The starting design is a 65-residue minibinder set against ribosomal large subunit pseudouridine synthase E from Xanthomonas axonopodis pv. citri. It meets the target mainly through its first and third helices and its C-terminal loop. All structures and outcomes here are computed predictions, not experimental findings.

Target sequence: MLVLLNKPYGVLSQFSDRSQPPKRTLAEFGLPPDVYAAGRLDHDSEGLLVLTDDGALAHRLTDPRHKQPKTYWVQVEGAPQAEHLQALRDGVALNDGPTRPAQVRMLDPAPQLWPRDPPVRVRKTVPDAWLELQITEGRNRQVRRMTAAVGLPTLRLVRVAIGDWRLDALAPGQWRAEATTNARPSRSRR

Starting binder sequence: DEERFGNAAFKFLKESERKMKKATVENFEKWLKEEGYSEEDKKEFLKEYEEFVKHADDLMPFAIK

In silico complex, binder last:
Amino acid sequence: MLVLLNKPYGVLSQFSDRSQPPKRTLAEFGLPPDVYAAGRLDHDSEGLLVLTDDGALAHRLTDPRHKQPKTYWVQVEGAPQAEHLQALRDGVALNDGPTRPAQVRMLDPAPQLWPRDPPVRVRKTVPDAWLELQITEGRNRQVRRMTAAVGLPTLRLVRVAIGDWRLDALAPGQWRAEATTNARPSRSRR
Amino acid sequence: DEERFGNAAFKFLKESERKMKKATVENFEKWLKEEGYSEEDKKEFLKEYEEFVKHADDLMPFAIK
């Protein structure tokens, strides 16, 4: 079984937590029994999380040798220019090495998304914009580090696709099951 | 093969999360022994798991490091 969840902001990508005070977990969404997250999102990220009860499928989805493309919509602080987008495409120097080439475009008008809870803090005197960023790697907080490296700090980050699996009409905290007999990693280029 | 490794590794990861234990290579080796895997499978699966942990990214379970 393959499950697609729209993970809300402020939820850990796990079922258990011993923190004090307690943090929100995946346990609150009534997911099918025995599914395990075949990936993670940072607690302060939103959007697509894939879960499965199939260990072979989970390994195939998470194996770095399979290079699953991941598509993000990112709200950044600032006014992106062509040189910023090109730097992101070419790869940026991070403290753990340069990033791989990426696909990047402006999202104008801003995408229609659910409101974030809590609301994004936006400074009235500073512009903000939305980018679509597709990457084939997923280092710790990578999209945030990439946008910061080009002077466009991330305000909000939403994963909208992994390969061909997309959020579509899922609301925050909603999930749907996919047929595993047709579940294949997407080929990212045509 | 890759399917047998995937099934073993993700069973271990699921159990580790439930018990709130770190899914280290050392703990995976111990778990393989407890589950009764052959010496050949343990050697193969440990190699795969070391590589898997080494290249962890945002599609990896939280308890792997």
């Amino acid at each position: 079984m393959l499950v697609l969840l729209n993970k809300p902001y402020g939820v850990l990508s796990q079922f258990s937590d011993r923190s004090q005070p307690p943090k929100r977990t995946l346990a609150e969404f009534g997911l099918p029994p025995d599914v395990y997250a075949a990936g993670r999102l940072d607690h302060d990220s939103e959007g697509l999380l894939v879960l499965t009860d199939d260990g072979a499928l989970a390994h195939r989805l998470t194996d770095p040798r399979h290079k699953q493309p991941k598509t993000y919509w990112v709200q950044v602080e600032g006014a992106p220019q062509a040189e910023h987008l090109q730097a992101l495409r070419d790869g940026v120097a991070l403290n753990d090495g340069p990033t791989r080439p990426a696909q990047v475009r402006m999202l104008d008008p801003a995408p229609q998304l659910w409101p974030r809870d809590p609301p994004v803090r936006v400074r009235k005197t500073v512009p903000d914009a939305w980018l679509e960023l597709q990457i084939t790697e997923g280092r710790n907080r990578q999209v945030r580090r990439m946008t910061a490296a080009v002077g466009l700090p991330t305000l909000r980050l939403v994963r909208v696709a992994i390969g061909d699996w997309r959020l579509d009409a899922l609301a925050p905290g909603q999930w749907r099951a996919e047929a595993t007999t047709n579940a294949r990693p997407s080929r990212s280029r045509r | 093969d890759e399917e047998r490794f995937g099934n073993a590794a993700f069973k271990f990861l699921k159990e580790s999360e439930r018990k709130m234990k770190k899914a280290t290579v050392e703990n995976f080796e111990k778990w393989l022994k407890e589950e009764g895997y052959s010496e050949e499978d343990k050697k193969e699966f440990l190699k795969e798991y070391e590589e898997f942990v080494k290249h962890a990214d945002d599609l990896m379970p939280f308890a792997i490091k």

On the binder's first helix, Phe10 lies between the target's Tyr36 and the target helix bearing Gly55, Ala58, His59 and Thr62. Binder residues Leu13, Lys14 and Glu17 also gather around Tyr36. From the third helix, Phe52 rests on target His59 and Thr62. In the binder's terminal loop, Asp58 forms salt bridges with target Lys70 and Arg159.

## Round 1: N7S

Against the starting design, N7S likely loses on predicted binding. Asn7, in the binder's first helix, hydrogen-bonds to the backbone of target Ala56, whereas serine only grazes Gly55 and Ala56. The shorter side chain probably cannot span the gap, although contacts also change elsewhere. Asn7 stays.

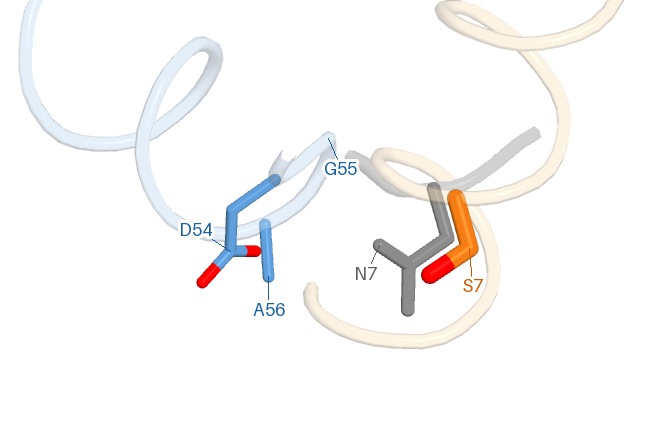
N7S beside target Asp54, Gly55 and Ala56, with the old side chain in gray, the new one in orange and target residues in blue. Throughout, dashed lines are the polar contacts of just the one model drawn; only those that persist from model to model count as bonds in the text.

## Round 2: F10Y

The model estimates that F10Y leaves binding about the same. Binder Tyr10 keeps the contacts with target Tyr36, Gly55 and Ala58 and adds hydrogen bonds to the backbone of Asp34 and Thr52. The pose shifts, however, and the ring leaves target His59 and Thr62. Gains and losses may cancel, and the swap is not kept.

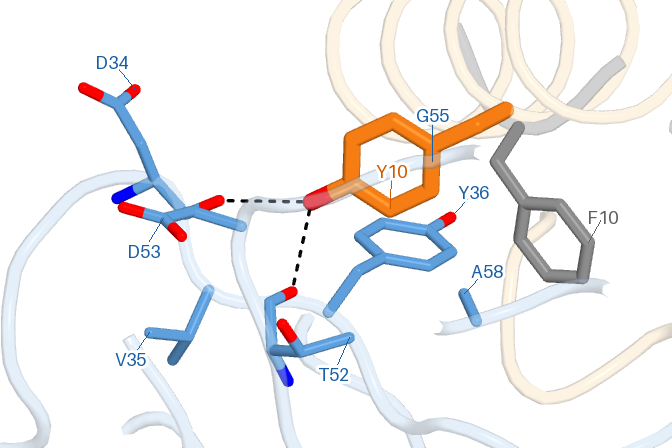
F10Y among target Asp34, Tyr36, Thr52, Gly55 and Ala58.

## Round 3: L59T

Here L59T is examined, and predicted binding is essentially unaffected. In the binder's terminal loop, Leu59 lies against target Gly39, Thr62 and Lys70. Threonine retains Thr62, hydrogen-bonds to Lys67 and pairs its backbone with that of Gly39. Polar contacts seem to make up for the smaller hydrophobic surface, and the starting design stands.

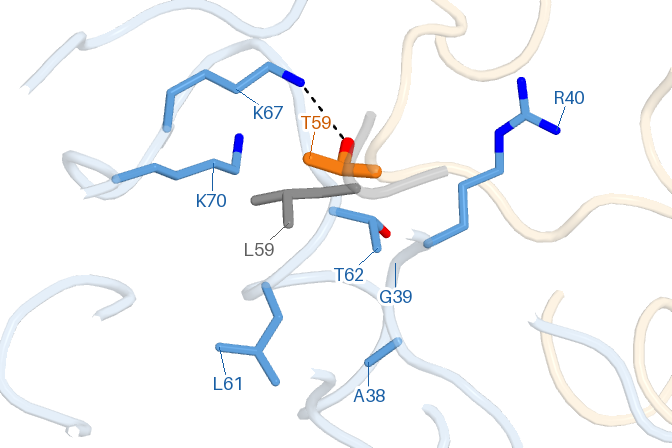
L59T with target Gly39, Thr62, Lys67 and Lys70.

## Round 4: M20S

Against the best design so far, M20S likely ties on modelled binding. Binder Met20 stretches along the target loop of Ser16, Asp17 and Arg18, while serine scarcely reaches Arg18. The tie suggests that this packing contributes little. Methionine remains.

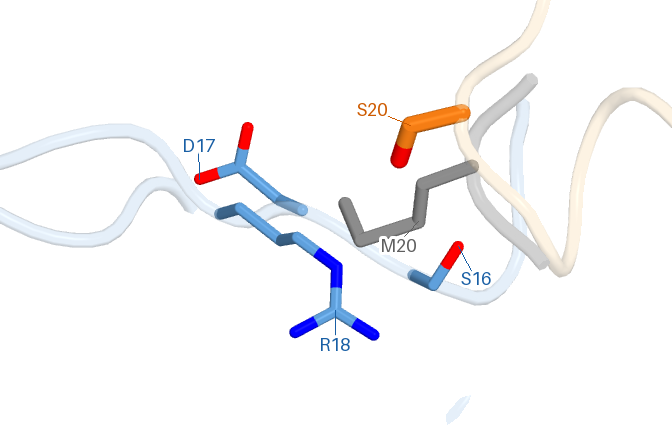
M20S next to target Ser16, Asp17 and Arg18.

## Round 5: H55T

By the model's estimate, H55T makes no real difference to binding. Histidine and threonine both touch target Pro64 from the binder's third helix, though the pose moves with the swap. That contact apparently does not require a ring. The swap is set aside.

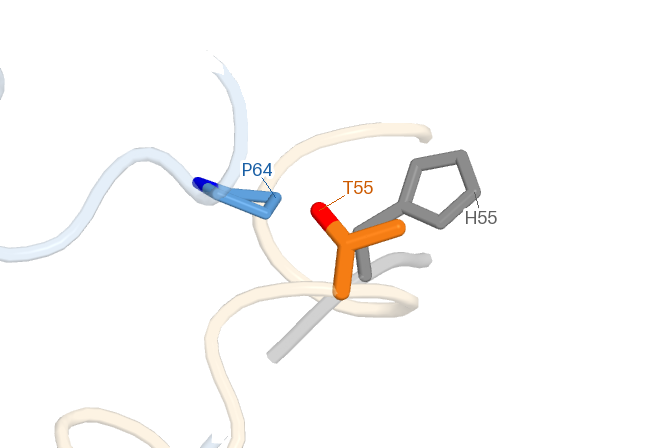
H55T beside target Pro64.

## Round 6: E48K

This round examines the charge reversal E48K, which leaves predicted binding much as it was. Binder Glu48 forms a salt bridge with target Arg65, whereas lysine finds no lasting partner. In the shifted pose, binder Glu51 pairs with Arg65 instead, which may explain the tolerance. Glu48 is retained.

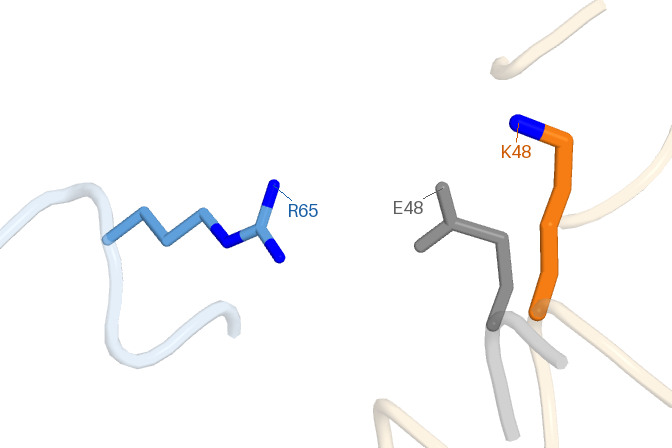
E48K near target Arg65.

## Round 7: M20E

M20E is predicted to tie with the best design so far. Glutamate exchanges methionine's broad contact with the target loop for a focused one with target Arg18, including a salt bridge and a hydrogen bond to its backbone. Methionine, serine and glutamate all fare alike, so binder position 20 appears permissive. The design is unchanged.

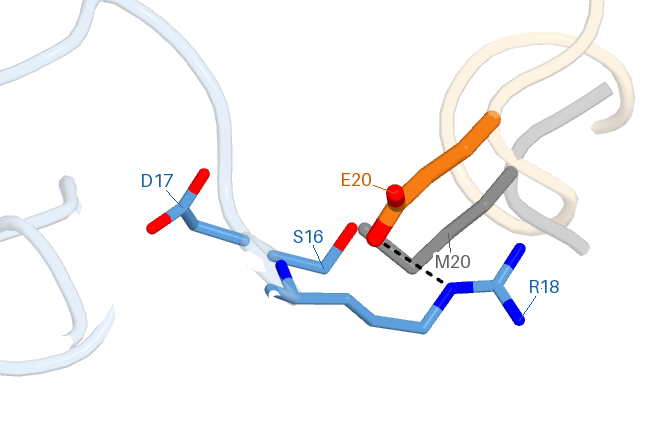
M20E alongside target Ser16, Asp17 and Arg18.

## Round 8: K19W

The model finds little change in binding with K19W. Binder Lys19 only brushes target Arg18, and tryptophan makes no consistent contact with the target. A large hydrophobic side chain presumably offers little without a surface to cover. The swap is dropped.

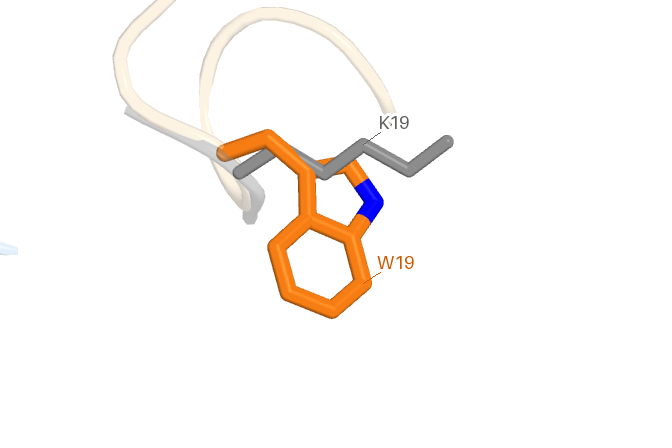
K19W on the binder, with no target residue close enough to be drawn.

## Round 9: M60L

Next comes M60L, and computed binding is about the same. Binder Met60 sits at the fringe of target Gly39 and Arg40, and leucine is similarly marginal beside Tyr36 and Arg40. Neither packs closely in these structures, a plausible reason for the tie. Met60 stays.

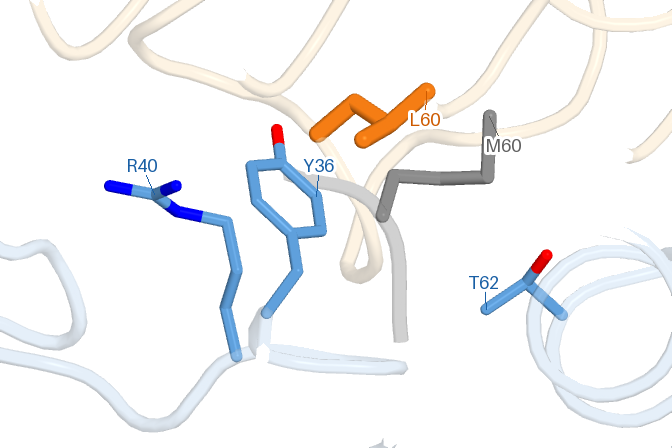
M60L near target Tyr36, Arg40 and Thr62.

## Round 10: D58Y

Against the best design so far, still the starting one, D58Y likely ties on predicted binding. Binder Asp58 pairs with target Lys70 and Arg159 and makes backbone hydrogen bonds with Arg40 and Gly138. Tyrosine gives these up and, in a shifted pose, hydrogen-bonds to target Arg139, Asn140 and Arg141. The new network may compensate for the lost salt bridges, but the swap is not adopted.

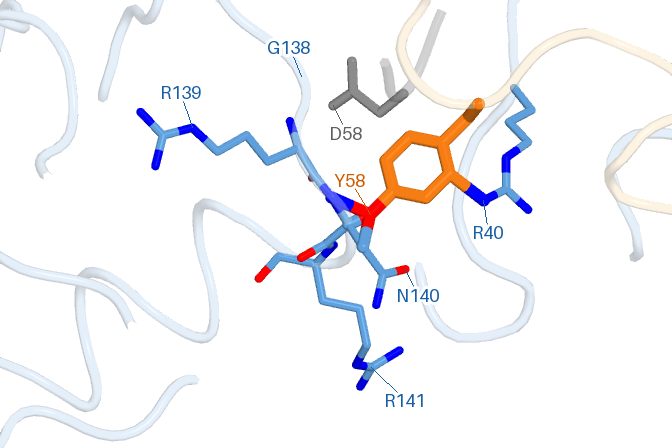
D58Y with target Arg40 and Gly138 through Arg141, the old binder laid onto the new pose.

## Round 11: E3D

The model estimates that E3D boosts binding slightly. Near the binder's N-terminus, Glu3 touches target Ala56. Aspartate keeps that contact and also lies against His59, forming a hydrogen bond with it. The shorter side chain seems to place its carboxylate better. Binder Glu2 also no longer sits close to the like charge of target Asp63, which may help. E3D is carried forward.

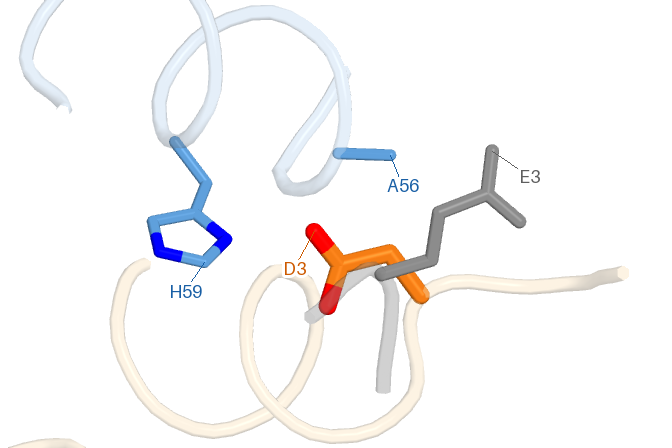
E3D beside target Ala56 and His59.

## Round 12: L59D

Here L59D is examined, and predicted binding is enhanced by it. In the E3D design, binder Leu59 leans on target Lys70 and Ile162 and makes a backbone hydrogen bond with Gly39. Aspartate instead forms salt bridges with target Lys70 and Arg159, a hydrogen bond with Tyr72, and backbone hydrogen bonds with Arg40 and Gly138.

Asp59 thus takes on the role first held by binder Asp58. A carboxylate plausibly suits this basic patch better than leucine, or the neutral threonine tried earlier. Binder Asn7 loses its bond to target Ala56 here, so that bond appears dispensable in this arrangement. L59D joins E3D.

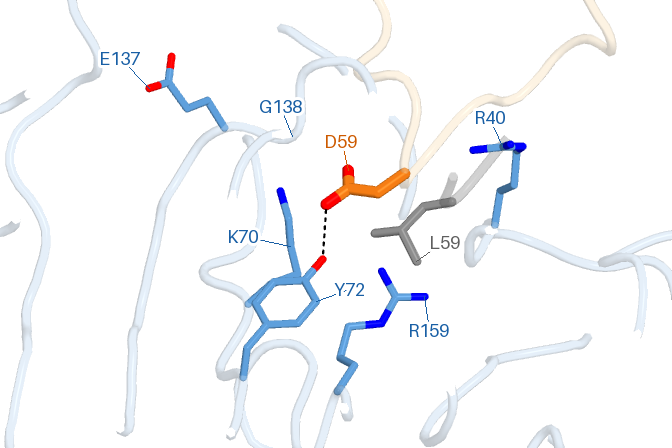
L59D among target Arg40, Lys70, Tyr72, Gly138 and Arg159, the old binder laid onto the new pose.

## Round 13: F10L

Against the best design so far, F10L likely wins on predicted binding, and by a wide margin. Like phenylalanine, binder Leu10 contacts target Tyr36, Asp53, Gly55 and Ala58, but it trades Thr52 for Asp54. A smaller, branched side chain may fit here better than either aromatic ring, though so modest a change in contacts does not explain the size of the gain. F10L is kept.

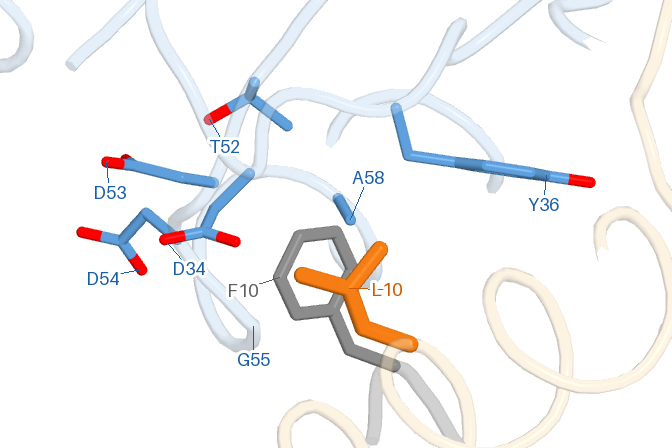
F10L among target Tyr36, Thr52, Asp53, Asp54, Gly55 and Ala58.

## Round 14: L13T

The model estimates that L13T greatly diminishes binding. Binder Leu13 rests against target Tyr36. With threonine, the binder cannot be placed reliably, so there are no new contacts to compare. Threonine is smaller, more polar and less favorable in a helix, and it may weaken both the packing on Tyr36 and the binder helix itself. Leu13 stays.

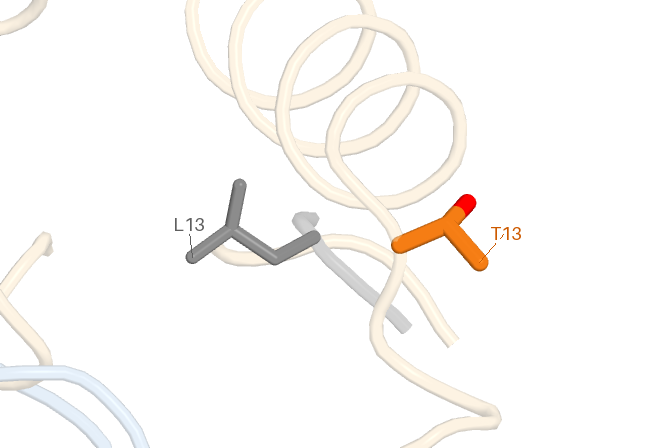
L13T with the old binder laid onto the new pose and no target residue close enough to be drawn.

## The final design

The best design overall combines E3D, L59D and F10L. Its predicted binding is far better than that of the starting design, and its interface is modelled with confidence.

Final binder sequence: DEDRFGNAALKFLKESERKMKKATVENFEKWLKEEGYSEEDKKEFLKEYEEFVKHADDDMPFAIK

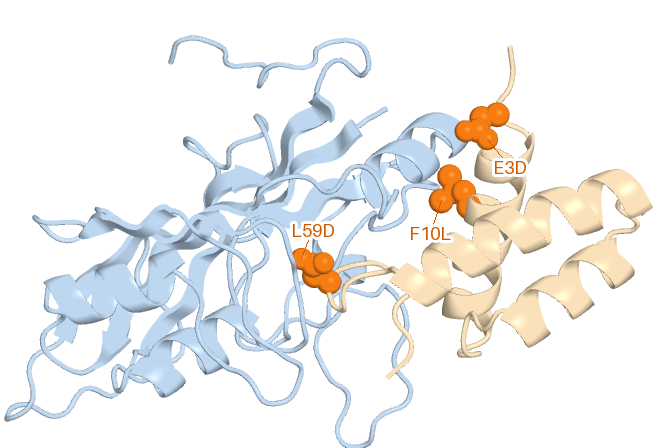
The whole final complex, with the target in pale blue, the binder in pale orange and the side chains from E3D, F10L and L59D as orange spheres.

The predictions favor a binder that covers target Tyr36 and the neighboring helix with aliphatic side chains, namely leucines at positions 10 and 13. They also favor aspartate at binder position 59, facing target Lys70 and Arg159, and more mildly aspartate at position 3, beside target His59. Binder Lys14, Glu17 and Phe52 remain in the interface, though no swap tests them directly.

The substitutions to avoid are threonine at binder position 13 and, at least in the starting arrangement, serine in place of Asn7. The swaps tried at positions 19, 20, 48, 55, 58 and 60 make little predicted difference. Nor do new hydrogen bonds guarantee a gain, as tyrosine at position 10 shows. The clearest predicted gains come with leucine beside target Tyr36 and a negative charge presented to the target's basic patch.